Mutating a minibinder against a Bacillota helix-turn-helix domain

The binder covers a mostly hydrophobic surface, where leucine, isoleucine and tyrosine side chains from the target's helices lie between a lysine-rich loop and an aromatic C-terminal tail. The target is a helix-turn-helix conjugative transposon-like domain-containing protein from Bacillota. All the structures and binding outcomes here come from computation, and none has been measured.

Target sequence: MRNRKNQNELFSQNVRKSIFGSKQKLKTKTILLAVSGDTEALMEVVDTYKPYIEKLSMRVVMDENGHCREMVDETVKRSLEVGLIAAIMKFHPYI

Starting binder, 83 residues: SVELAINQFLIPFPLLVKKVEISDKKKNEEVKQKLFQIVMDFISEVKEKKESLTEEELEEMFEEYVEEMEEMVEEYEEEAAEQ

This is the structural model for those sequences.
């Protein structure tokens, strides 16, 4: 059974709910500008999804006292940010 | 509109695909194809229920499909780490 997922599930659920709520801030105009390469719109989209990007960039590390904690892996975070920008500029709506 | 909402909900997909690419393990292409299928299933369900979906129902569906994609990526990363 996946008992460890209960705490990670609550964190993931809260991050996903934040992304869904942020949908209201990213109106059609902003998305269309980002797809066409507008730098300010691209940054707005990236900033909107920043909590989710950071969640995906987490890795578990052990600190000097032997305690496990999650930390953002900045290399992974930057790779995800660049990857999102590239995907947005190639984005084709499936509808 | 529902179409734009669907497009915004698909943004977790490119992030998860990129995360799979960063790992770059044996099942890379198989996992990416499975992630794509999950997205297509989400789109199909939303289109099928389009007029009957409330904003809360759409959010719940989004969370379920994204969770499935996240679990698949986590399992992939756990397997690949022990090569």

Helix 1 of the binder supplies most of the starting contacts, and helix 3 adds several more. Each design is compared with the parent sequence, meaning the best one so far.

1. If the binder takes on p.Glu55Met, its engagement with the target will likely be preserved. In helix 3, Glu55 has no lasting contact with the target, and methionine only grazes target Phe20 and Lys25. A salt bridge from binder Glu70 to target Lys55 disappears with no evident net cost. The mutation is not kept.

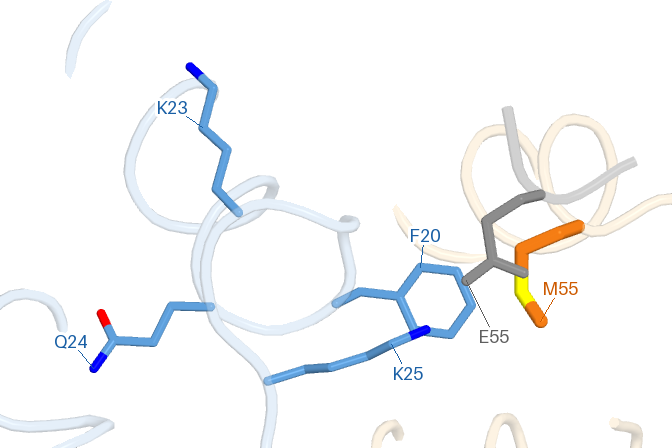
The site of p.Glu55Met, with the old side chain in gray, the new one in orange, and target residues including Phe20 and Lys25 in blue. Dashes in these pictures mark polar contacts in a single prediction; a bond that most other predictions lack is treated as absent in the text.

2. With p.Asn7Ile/p.Ile11Val in place, predicted binding stays about level. Both positions are in helix 1. Residue 7 trades target Pro93 for Ile31, while the shorter valine at 11 keeps target Tyr49 but no longer reaches Leu84. The binder shifts, bringing its Ile6 and Phe9 against target Phe91 and its Glu3 against target Thr28. Gains and losses may cancel, and the parent sequence is unchanged.

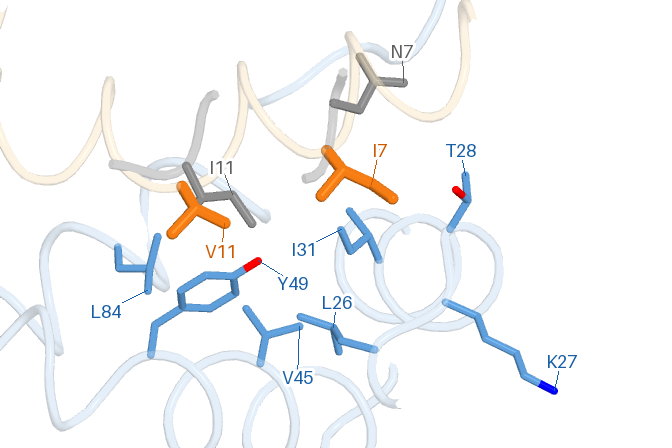
The p.Asn7Ile/p.Ile11Val pair with target Thr28, Ile31, Tyr49 and Leu84.

3. One would expect the p.Lys18Gln variant to bind the target more weakly than the parent sequence. Lys18, in helix 1, lies against target Ser79 and Leu80. Glutamine is shorter and uncharged, so reach or charge could matter, but the variant cannot be placed reliably enough to inspect its contacts. Lysine stays.

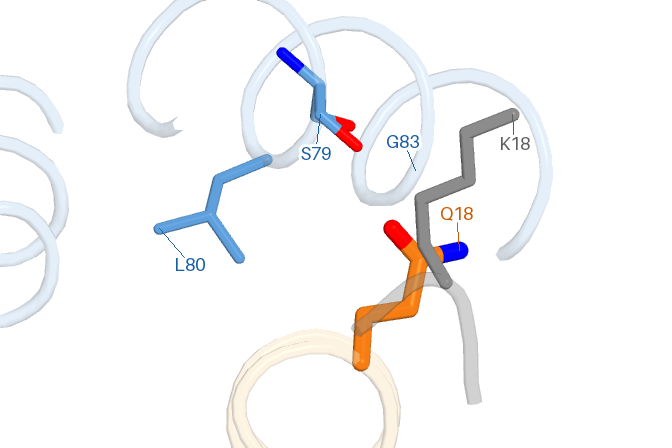
A view of p.Lys18Gln with target Ser79, Leu80 and Gly83.

4. If the binder carries p.Ala5Glu, its hold on the target will likely be much the same. Neither side chain makes a persistent target contact from this helix 1 position, which may be why the added charge is tolerated. The binder does move, and its Val66 leaves target Arg16. The mutation is dropped.

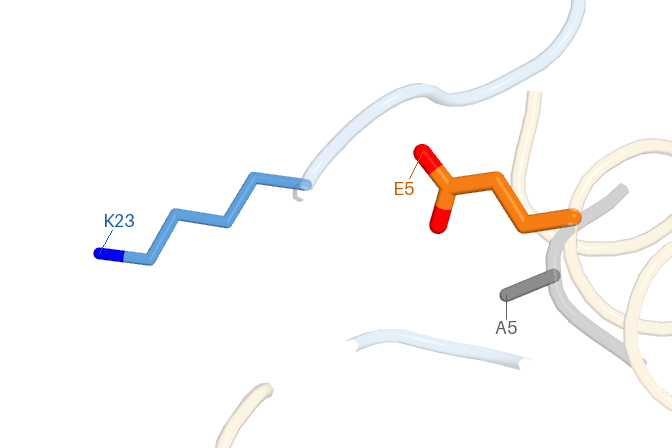
The p.Ala5Glu mutation alongside target Lys23.

5. With p.Glu3Arg/p.Gln8Asn in place, predicted binding rises sharply. Near the start of helix 1, Glu3 touches only target Ile95, whereas arginine spans Thr28, Tyr94 and Ile95, reaching both the loop and the tail. Asn8 retains glutamine's hydrogen bond to the backbone of target Leu26 and also rests against that residue. Nearby, binder Asn7 gains a hydrogen bond to target Thr28, and binder Leu4 and Ala5 meet target Lys25 and Phe20, respectively. Arginine's reach and a shorter amide that draws the loop closer are both plausible causes, but their effects cannot be separated. Both mutations enter the parent sequence.

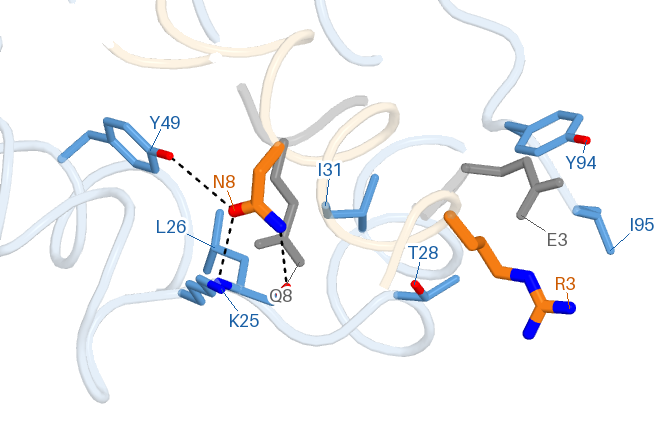
The p.Glu3Arg/p.Gln8Asn pair with target Leu26, Thr28, Tyr49, Tyr94 and Ile95.

6. One would expect p.Pro14Ala to make the binder hold the target more tightly. Proline sits against target Ala87, while alanine contacts Phe91. Elsewhere, binder Arg3 gains a hydrogen bond to the backbone of target Ile95, binder Asn7 meets target Tyr94, and binder Glu59 forms a salt bridge with target Lys25. Alanine supplies the backbone NH that proline lacks, so a more regular helix 1 may account for these distant changes. Ala14 is carried forward.

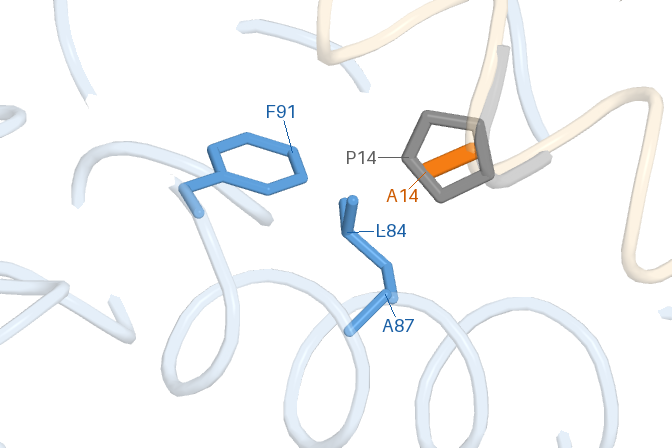
The site of p.Pro14Ala with target Leu84, Ala87 and Phe91.

7. If the binder takes on p.Leu16Arg/p.Glu67Lys, its engagement will likely be severely impaired. In the parent sequence, Leu16 of helix 1 leans on target Leu56, and Glu67 of helix 3 forms a salt bridge with target Arg16. The variant has no dependable bound arrangement. One mutation puts a charge at a hydrophobic contact and the other could turn attraction into repulsion, so either or both may be responsible. Neither is kept.

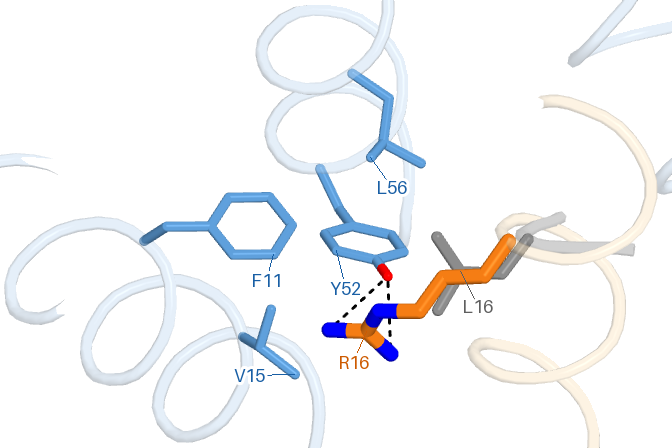
The p.Leu16Arg mutation with target Phe11, Val15, Tyr52 and Leu56.

8. With p.Lys18Arg in place, computed binding holds roughly steady. Arginine keeps lysine's packing against target Leu80 and Gly83 and makes a hydrogen bond to Ser79. Binder Arg3 and Glu63, however, lose their hydrogen bonds to the target backbone at Ile95 and Phe20. Taken with the glutamine result, this suggests that position 18 suits a long, positively charged side chain. The parent sequence retains lysine.

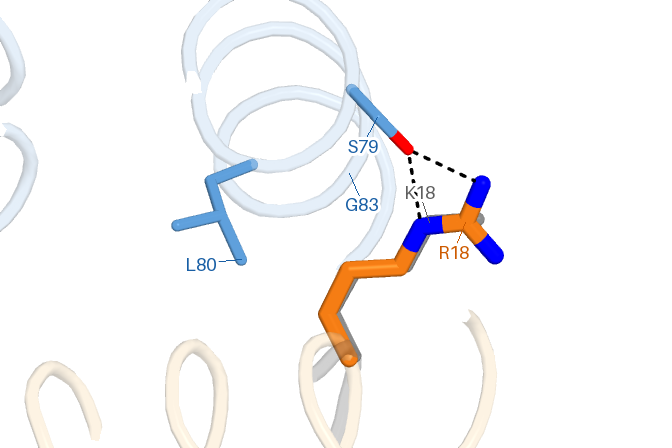
A view of p.Lys18Arg with target Ser79, Leu80 and Gly83.

9. One would expect the p.Glu64Asn/p.Glu70Ile variant to bind far more weakly than the parent sequence. Both sites are in helix 3, and position 64 has no stable target contact before or after. Glu70 packs against and hydrogen-bonds to target Tyr52, and it forms a salt bridge with target Lys55. Isoleucine can make neither polar interaction and instead touches target Ser12 and Val15. Helix 1 also loses contacts with target Phe20 and Tyr94, while gaining others at Tyr49 and Val76. Losing the carboxylate at 70 is a plausible cause, though that mutation is not tested alone. The pair is discarded.

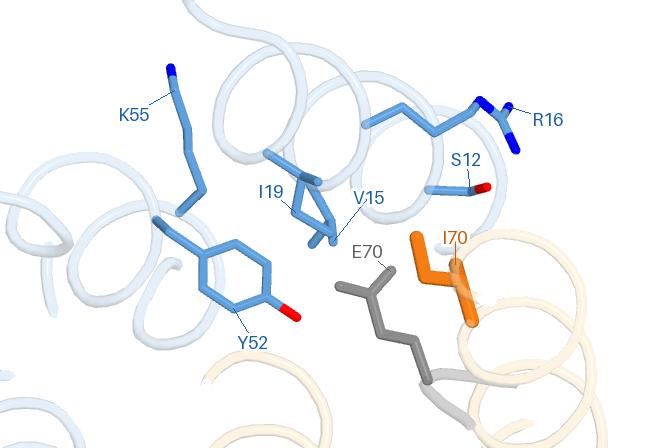
The p.Glu70Ile mutation with target Ser12, Val15, Tyr52 and Lys55.

10. If the binder acquires p.Ile11Leu, its engagement will likely be weakened. Ile11 sits among target Tyr49, Leu84 and Phe91, and leucine gives up Phe91. Binder Leu15 gains target Tyr49, but binder Asn7 loses its hydrogen bond to target Thr28, and binder Ala5 and Asn8 leave target Phe20. Leucine is the same size as isoleucine but branches farther from the backbone, so shape appears to matter here. Isoleucine stays.

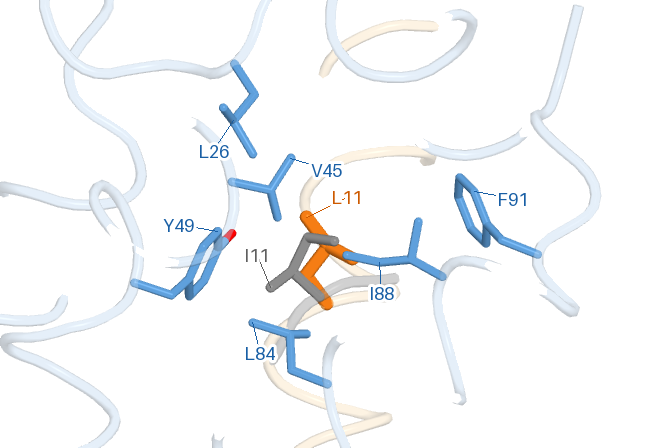
The site of p.Ile11Leu with target Tyr49, Leu84 and Phe91.

11. With p.Asn8Met in place, predicted binding falls steeply. Asn8 hydrogen-bonds to target Tyr49 and the backbone of Leu26, while touching Phe20 and Leu26. Methionine lies against target Ser22, Lys23 and Tyr49 but makes neither bond, and neighbouring binder Asn7 loses its bond to target Thr28. Hydrophobic contact seems a poor substitute for an amide that satisfies these polar groups. Asn8 is retained.

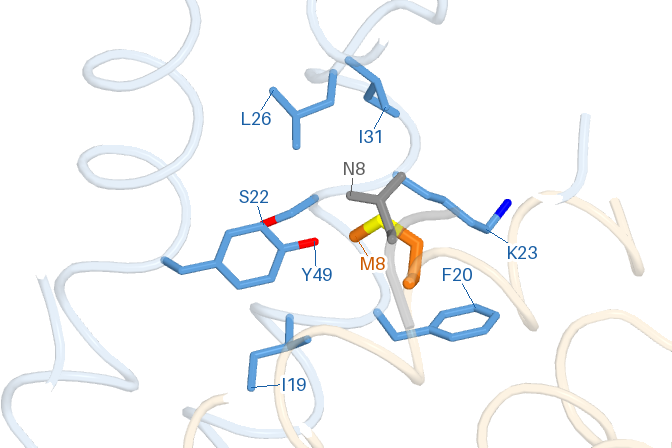
A view of p.Asn8Met with target Phe20, Ser22, Lys23, Leu26 and Tyr49.

12. One would expect much weaker binding from p.Leu15Asp. Leu15 projects from helix 1 into a cluster of target Tyr52, Ile53, Leu80 and Leu84, and with aspartate no convincing complex emerges. The probable reason is that burying a carboxylate here strips away its water without supplying a countercharge, while also sacrificing leucine's packing. The parent sequence keeps Leu15.

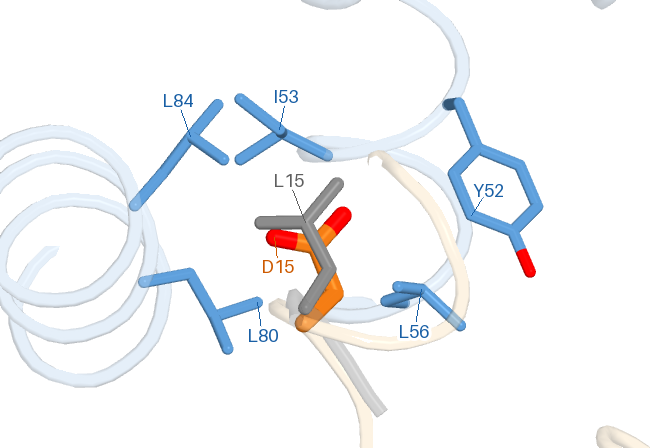
The p.Leu15Asp variant superimposed on the earlier design's pose, with target Tyr52, Ile53, Leu56, Leu80 and Leu84.

13. If the binder takes on p.Leu4Asn, its engagement will likely be enhanced. Leu4, early in helix 1, rests against target Phe20, Lys25 and Lys27. Asparagine instead hydrogen-bonds to both the backbone and the side chain of target Thr28, and binder Ile11 now reaches target Val45. These gains apparently outweigh the loss of binder Glu59's salt bridge to target Lys25 and of the contacts that binder Ala5 and Asn8 make with target Phe20. As at position 8, a small amide seems well matched to this loop. Asn4 joins the parent sequence.

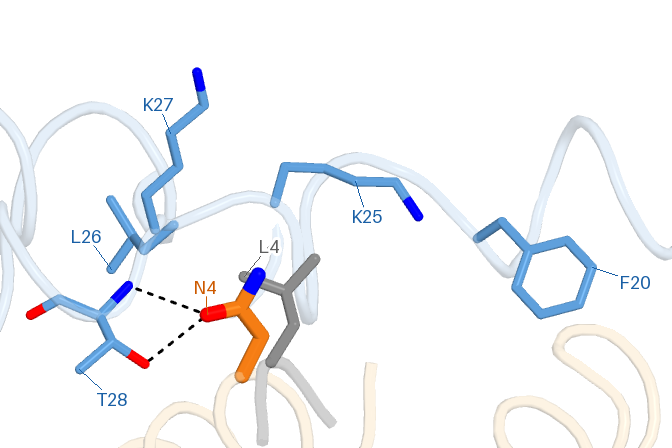
The p.Leu4Asn mutation with target Phe20, Lys25, Lys27 and Thr28.

14. With p.Lys47Leu in place, modelled binding drops a long way. Lys47 reaches from helix 2 to target Tyr94, and the leucine variant cannot be positioned on the target with any certainty. A long, flexible cation may suit that aromatic ring better than a branched hydrocarbon, but this contact alone hardly explains so large a loss. Lysine remains.

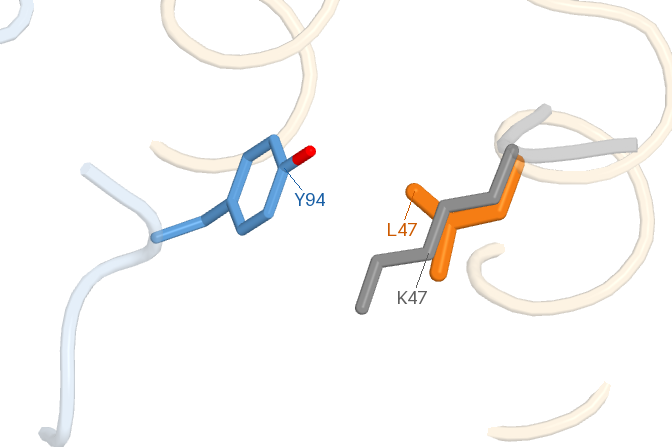
The p.Lys47Leu variant overlaid on the earlier design's pose, with target Tyr94.

15. One would expect the p.Phe62Met variant to bind less tightly than the parent sequence. At this stage, neither phenylalanine nor methionine makes a consistent target contact from this helix 3 position. Binder Ile11 loses target Val45, which hints at an indirect effect, although the contacts leave the cause unclear. The mutation is not adopted.

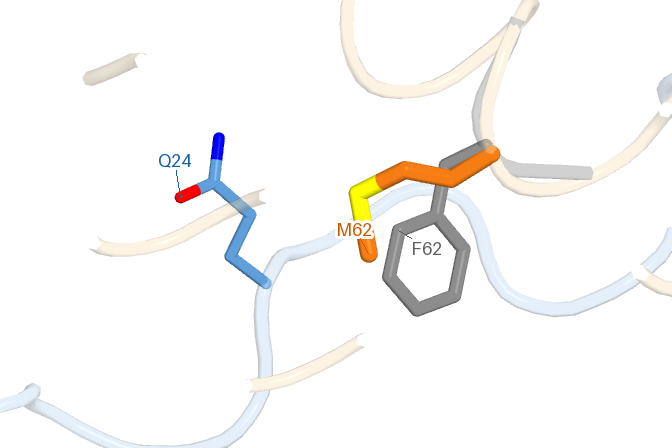
The site of p.Phe62Met with target Gln24, the old binder superimposed on the new pose.

16. If the binder takes on p.Ile11Leu again, now alongside Asn4, its engagement will likely be impaired. Leucine keeps target Val45, Tyr49 and Leu84 but exchanges Phe91 for Ile88. Binder Asn8 loses its hydrogen bond to target Tyr49, although binder Leu15 and Glu63 pick up target Tyr49 and Lys17, respectively. In both backgrounds, leucine costs the Phe91 contact and a nearby hydrogen bond, supporting the idea that branching at position 11 affects how helix 1 sits. Ile11 is kept.

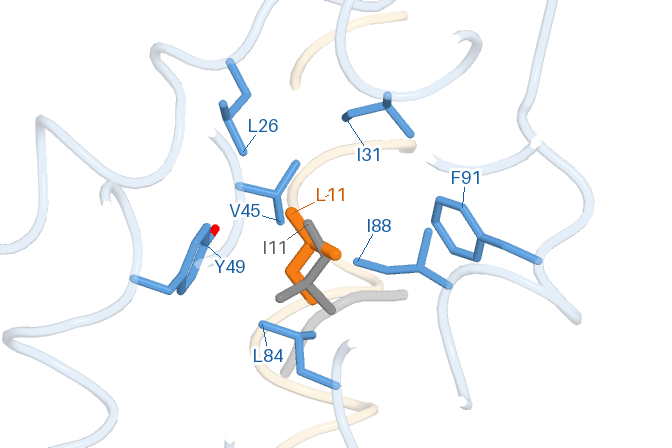
A view of p.Ile11Leu with target Val45, Tyr49, Leu84, Ile88 and Phe91.

The best overall is design 13, which carries p.Glu3Arg/p.Leu4Asn/p.Gln8Asn/p.Pro14Ala. It is predicted to bind far better than the starting binder, and its interface is modelled with confidence.

Final sequence: SVRNAINNFLIPFALLVKKVEISDKKKNEEVKQKLFQIVMDFISEVKEKKESLTEEELEEMFEEYVEEMEEMVEEYEEEAAEQ

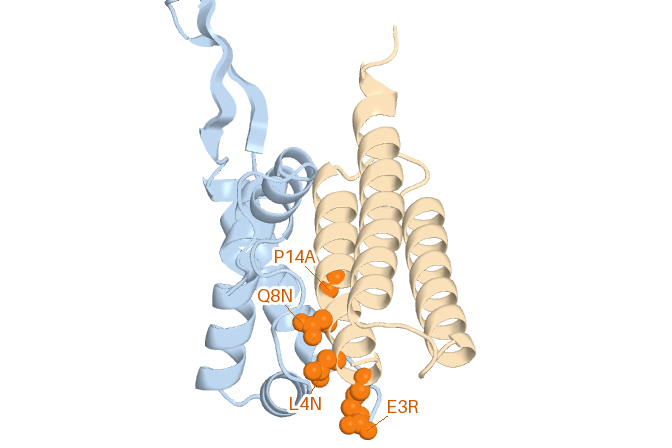
The whole final complex, with the target in pale blue, the binder in pale orange, and side chains that differ from the start as orange spheres.

For this target, the predictions favor a helix 1 that is polar at its start and hydrophobic through its middle. Small amides at binder positions 4, 7 and 8 supply hydrogen bonds to target Leu26, Thr28 and Tyr49, although position 7 tolerates isoleucine when paired with Val11. Binder Arg3, introduced only together with Asn8, bridges the target's loop and tail. In the middle of the helix, the predictions favor isoleucine over leucine at 11, alanine over proline at 14, and leucine at 15 in the target's hydrophobic cluster, with binder Leu16 beside it.

Around that core, they favor lysine or arginine at binder position 18 and keeping Lys47, Phe62 and probably Glu70, which pairs with target Tyr52 and Lys55. The changes to avoid on the binder are a carboxylate at 15, methionine in place of the amide at 8, the shorter neutral replacements tried at 18 and 47, and positive charges introduced together at 16 and 67.